A tryptophan on one strand of the target, a DUF4440 domain-containing protein, stood out in a site otherwise lined with phenylalanines, aliphatic side chains and several polar or charged residues. Every complex described here was modeled, and every binding outcome was predicted from those models rather than measured.

Target sequence: MKRIMITGILSLTTFLFATGQTKMIPSLNNQKKEKMDTTILKNTIVKKAIDALQAADRQTWFSMFTIEAELYDDGNKMDFKTFFDIGHERFTSIDKVENNGLNVYGKFHSDKWGDFKTYFRFHINDKDKIERLDVGQADY

Starting minibinder, 65 residues: SEVEKLAEEVRRLIRRVRPRAKDKEKGRQLVARLYEPLEDIAGGFPLFILRAGFEALERAARAIE

Here is the predicted structure of the unmutated complex.
Amino acid sequence: MKRIMITGILSLTTFLFATGQTKMIPSLNNQKKEKMDTTILKNTIVKKAIDALQAADRQTWFSMFTIEAELYDDGNKMDFKTFFDIGHERFTSIDKVENNGLNVYGKFHSDKWGDFKTYFRFHINDKDKIERLDVGQADY
Amino acid sequence: SEVEKLAEEVRRLIRRVRPRAKDKEKGRQLVARLYEPLEDIAGGFPLFILRAGFEALERAARAIE
């Protein structure tokens, strides 16, 4: 009786093999896949967080927040994990930055819901961790 | 709540579109799209994204009336 299949190990091996062949992915053109310019982001913590969001880098993104970090969605507190895990909504441009690099404004894209102006306002503690993020629609 | 307010706005738009769309196929497609925000609210999708999407659907609704 084969209720416990080692297929999961094979699937994991296949995944690692595929990622190990990433060097066979077409060259520079794939590497130039429309990376959004973030050089306007002068705060290094903010830039690292936004770059992680753009790359769907879940581990880096969550590593930058305190365990007790709060997220506000148009002023409404929401579950922090829900924001990142639902989709790859992302900026298509960073249009301005205010408040010493902590307030970021840009055009935001959802594959499902389209494009709109968005704010990200970071609150960073003395240990360079984000303890609160405010996100929402912006009017600028 | 902001969740319930958005859900009611979505339902109201559905009721508006069905009888007023000049192009009935575009009207049916838009109504189908409008059920998606109701599902995403239940799944915890961020409200600021859903509200932006709904605003775009409102504009689409006016364009086909």

That tryptophan, target W113, initially touched the binder's second helix, third helix and the loop between them. From helix 3, binder F48 reached toward target F108 and F116. Each design below was made from the running best and compared with it.

The first design carried R51N in helix 3 and was predicted to be tolerated, with no real change. The arginine had only grazed target Q137, whereas asparagine hydrogen-bonded to target D74. The new bond brought no evident benefit, and the start remained the running best.

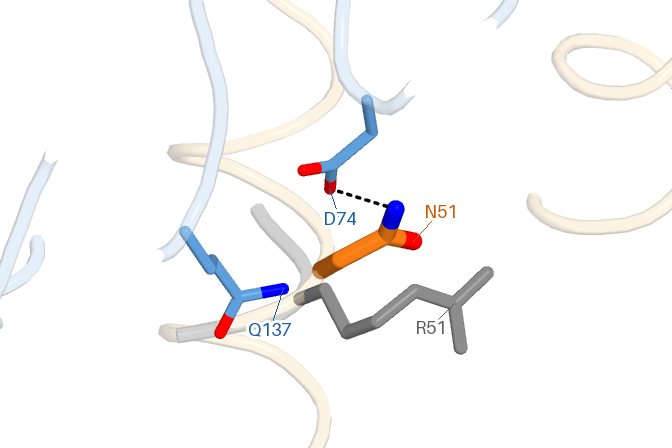
R51N beside target D74 and Q137, with the old side chain gray, the new one orange and target residues blue. In every panel, a dashed line is a polar contact in that particular model; the discussion ignores those that don't recur across predictions.

F48Y was predicted to be damaging. Tyrosine kept the backbone hydrogen bond to target D73 and added a bond to target T118, but lost packing against target F83, F108 and V135. The hydroxyl probably drew the ring away from its hydrophobic partners. Phenylalanine stayed.

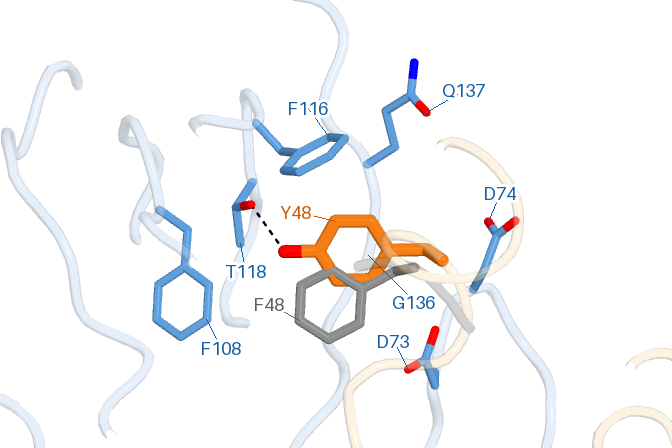
F48Y among target residues including D73, F108, F116 and T118.

At the end of helix 2, G43K was predicted to be advantageous. Glycine had made no steady contact, and lysine merely brushed target T82 and I86, so the contacts explained little. Lysine's greater helix propensity may have helped. This design became the running best.

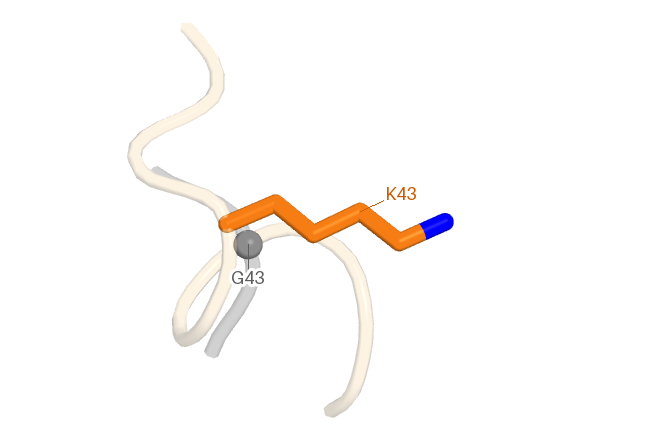
G43K, with no target residue near enough to be drawn.

L47D, at the start of helix 3, was predicted to be severely damaging. The leucine's backbone had hydrogen-bonded to target D73, but with aspartate the binder could not be placed reliably. A negative charge beside target D73 and D74 was plausibly repelled, and the edit was dropped.

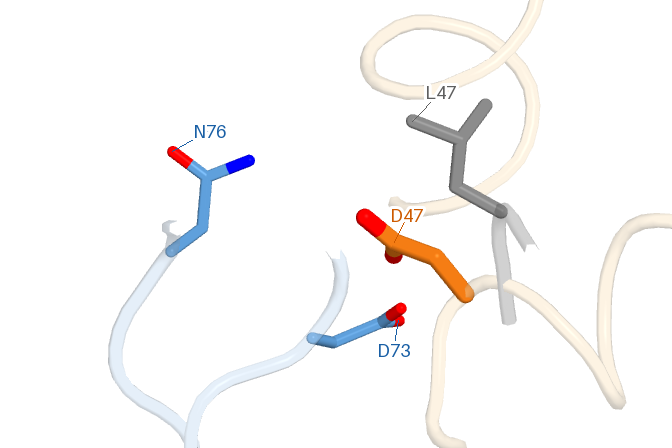
L47D with target D73 and N76.

R51N returned, now alongside K43, and was predicted to be advantageous. Asparagine again replaced glancing contacts with a hydrogen bond to target D74, while binder L47 gained packing on target N76 and binder F45 on target G87. The short amide's value apparently depended on how its neighbors settled. The running best now carried G43K+R51N.

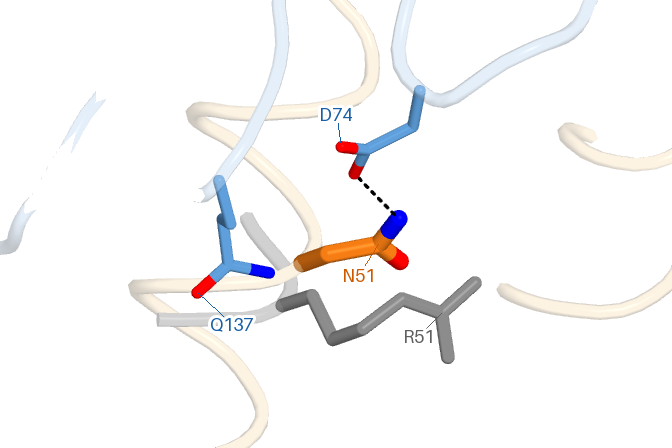
R51N in the K43 background, with target D74 and Q137.

In the loop, F45G was predicted to be damaging. Phenylalanine had rested against target I86, G87 and E89, and glycine held none of them steadily. New packing by binder F48 and I49 seemingly did not compensate in this background, so the edit was set aside.

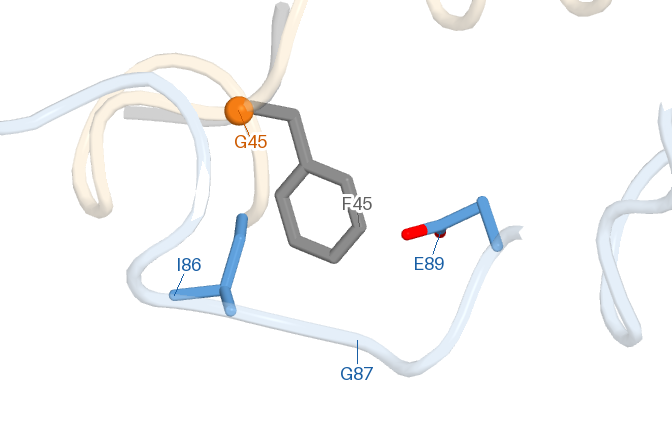
F45G next to target I86, G87 and E89.

The prediction for I49H, in helix 3, was strongly damaging. Histidine kept isoleucine's contact with target E89 and added target S110 and W113, while binder E55 lost its hydrogen bond to target Q137. Touching more residues need not mean fitting better, and the site may have preferred isoleucine's compact, branched shape. I49 was retained.

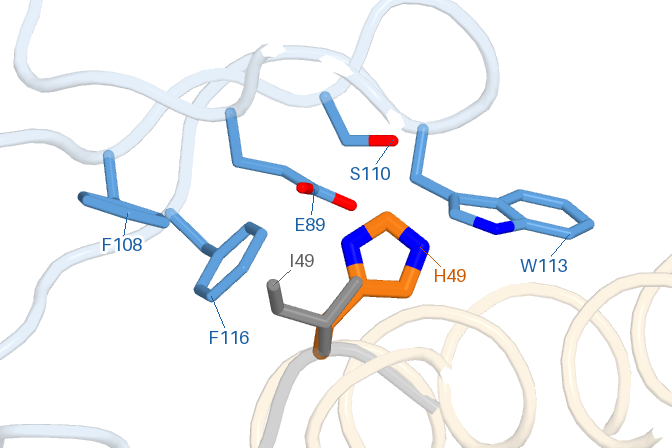
I49H amid target E89, F108, S110, W113 and F116.

R33W, in helix 2, was predicted to be damaging. Arginine had hydrogen-bonded to the backbone of target K112 and leaned on target W113. Tryptophan touched both and reached target M5, S11, L12 and F15, but the bond vanished and the binder shifted. The added surface probably could not replace that polar anchor, and arginine stayed.

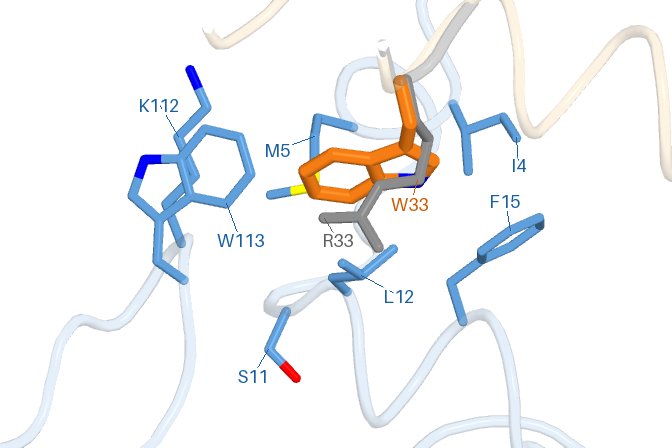
R33W near target M5, F15, K112 and W113, with the old binder laid onto the new pose.

At the same position, R33E was predicted to be highly damaging. Glutamate made no lasting target contact, and the binder moved again. Both replacements had lost the bond to the K112 backbone, suggesting that arginine's long, hydrogen-donating side chain helped set the orientation. The running best stood.

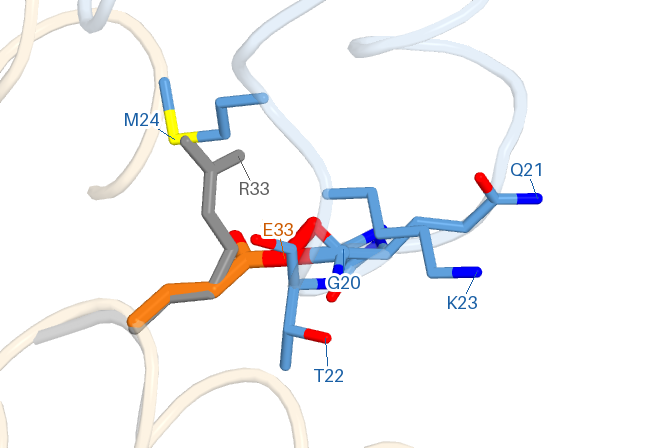
R33E with target G20 through M24, the old binder superimposed on the new pose.

K43L was predicted to be tolerated, leaving the ranking about level. Leucine, like lysine, only skimmed target I86. This fitted the idea that the position benefited from a helix-friendly residue more than from a charge. Lysine was kept.

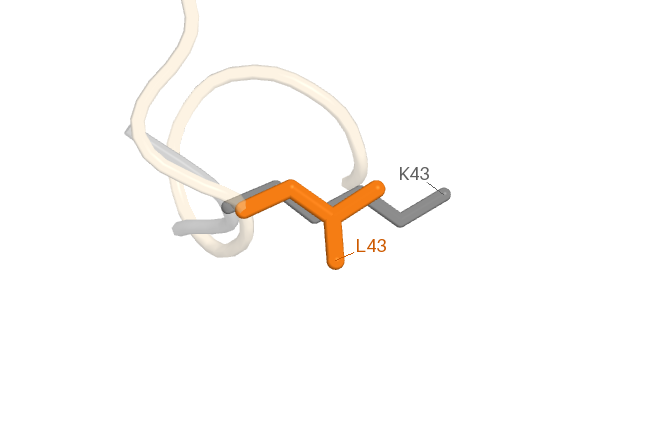
K43L, with no target residue close enough to show.

The design with I49M was predicted to be severely damaging. Isoleucine had packed against target E89, whereas methionine left the complex without a dependable arrangement. Taken with histidine, this suggested that hydrophobicity alone was insufficient and that branching near the backbone mattered. The edit was discarded.

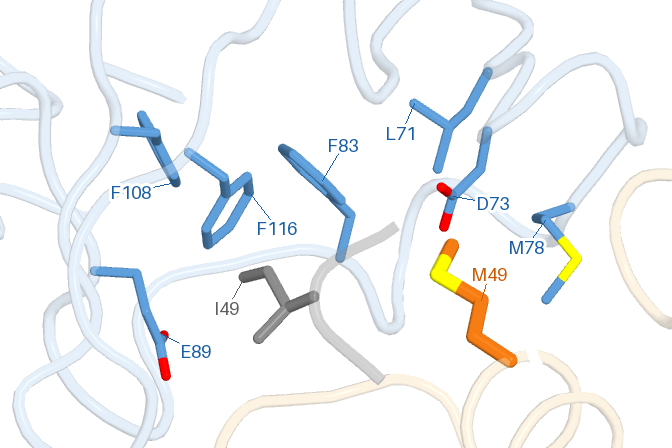
I49M laid onto the earlier design's pose, near target residues including F83, E89, F108 and F116.

Within helix 2, P37M was predicted to be advantageous. Both residues packed on target W113, but with methionine binder E36 gained a salt bridge to target K112, and binder D40 also packed against that lysine. Removing proline probably regularized the helix and positioned its acidic side chains better. The edit joined the running best.

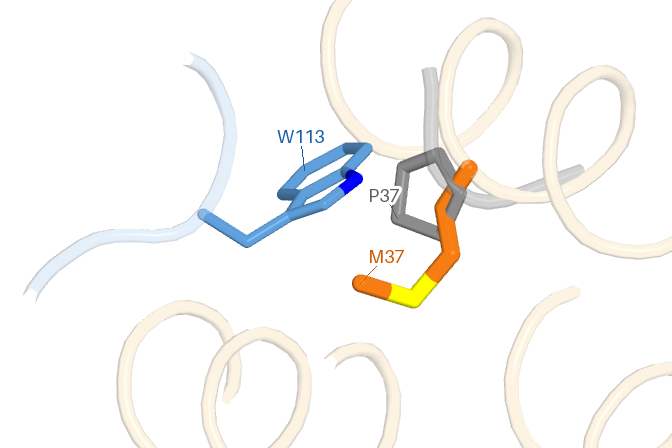
P37M against target W113.

L57K, farther along helix 3, was predicted to be tolerated but neutral. Lysine lay against target W113, which leucine had scarcely reached. The closer contact brought no apparent gain, so leucine remained.

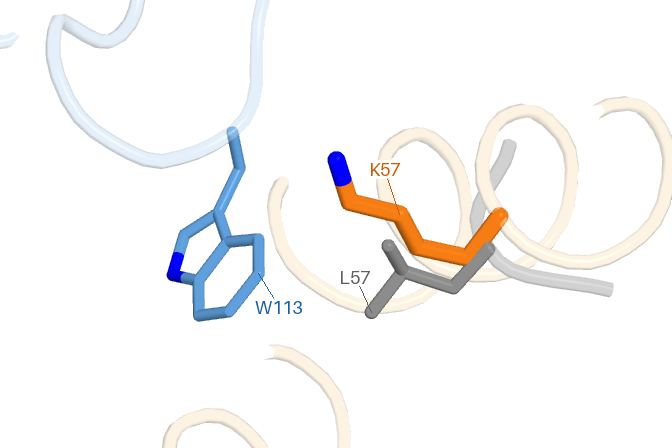
L57K beside target W113.

F45G was tried again, now with M37 present, and was predicted to be advantageous. The ring's packing on target I86, E89 and W113 gave way to a faint contact with I86, while binder L50 gained packing on that same isoleucine. With helix 2 altered, a flexible loop may have let helix 3 settle closer. Only P37M separated this design from the earlier F45G attempt, showing how one edit can reverse the effect of another. G45 was carried forward.

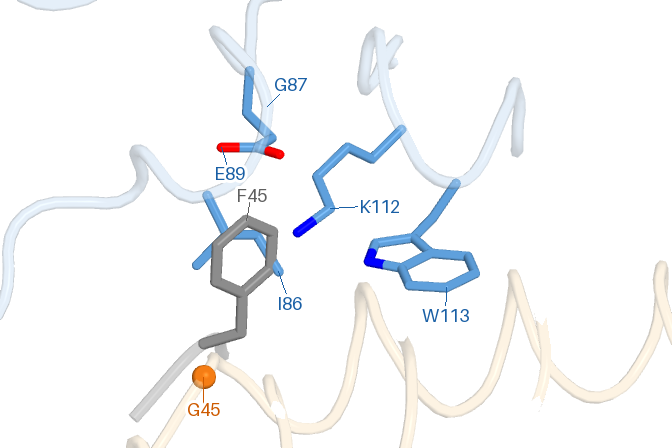
F45G in the M37 background, with target I86, G87, E89, K112 and W113.

In helix 3, A52Q was predicted to be damaging. Glutamine preserved alanine's packing on target F116 and Q137 and added a hydrogen bond to the latter, but binder F48 lost contact with target F116 and F120. The larger side chain likely unseated the neighboring ring. Alanine stayed.

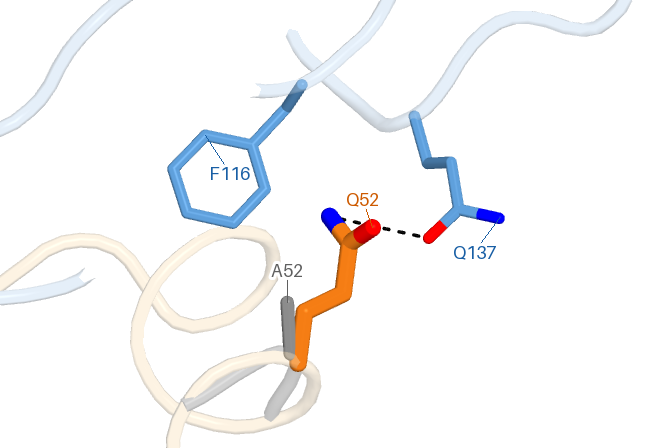
A52Q with target F116 and Q137, the old binder laid onto the new pose.

F48S was predicted to be heavily damaging. Serine kept the backbone bond to target D73 and made a further bond to it, but surrendered packing on target F84, F108, T118, F120 and V135. As with tyrosine, a hydrogen bond seemed a poor trade for hydrophobic fit, and the edit was rejected.

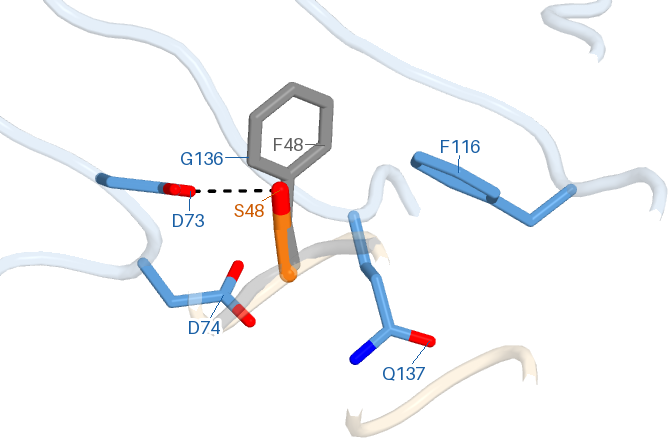
F48S near target D73, D74 and F116, with the old binder overlaid on the new pose.

L50F was predicted to be tolerated, making little difference. Phenylalanine covered target I86 and W113 as leucine had, while binder P46, L47 and F48 each shed some packing. Either hydrophobic residue appeared to serve, and leucine was retained.

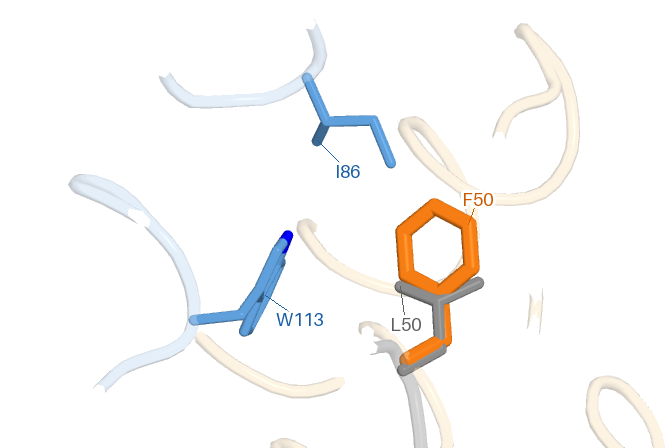
L50F with target I86 and W113.

The best design overall carried P37M+G43K+F45G+R51N. It was predicted to be far better than the start, with a confidently modeled interface.

Final sequence: SEVEKLAEEVRRLIRRVRPRAKDKEKGRQLVARLYEMLEDIAKGGPLFILNAGFEALERAARAIE

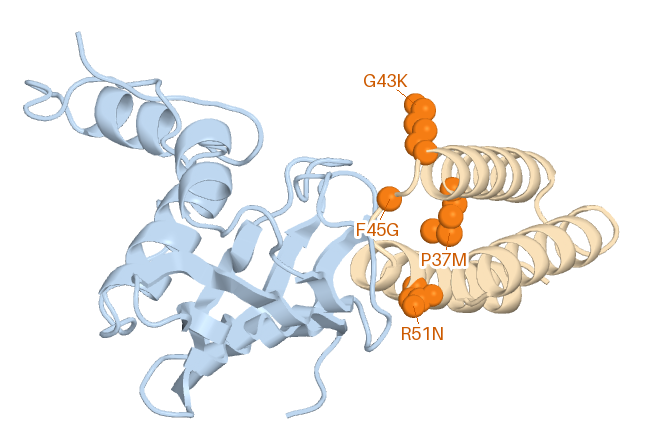
The whole final complex, with the target pale blue, the binder pale orange and side chains that differ from the start as orange spheres.

For this target, the predictions favored a hydrophobic anchor at the start of binder helix 3: phenylalanine at 48 among the target's aromatic residues, branched isoleucine at 49, leucine or phenylalanine at 50 and a small alanine at 52. Polar contacts framed it, with the backbone of binder 47 and 48 bonding to target D73 and asparagine at 51 bonding to target D74. On helix 2, they favored arginine at 33 for the backbone of target K112, acidic residues at 36 and 40 facing its charge, and methionine over proline at 37 against target W113. Position 43 preferred a helix former, and glycine at 45 helped only once M37 was present. The predictions disfavored an acid at 47, tryptophan or glutamate at 33, histidine or methionine at 49, and any hydrogen bond gained at the cost of packing around F48.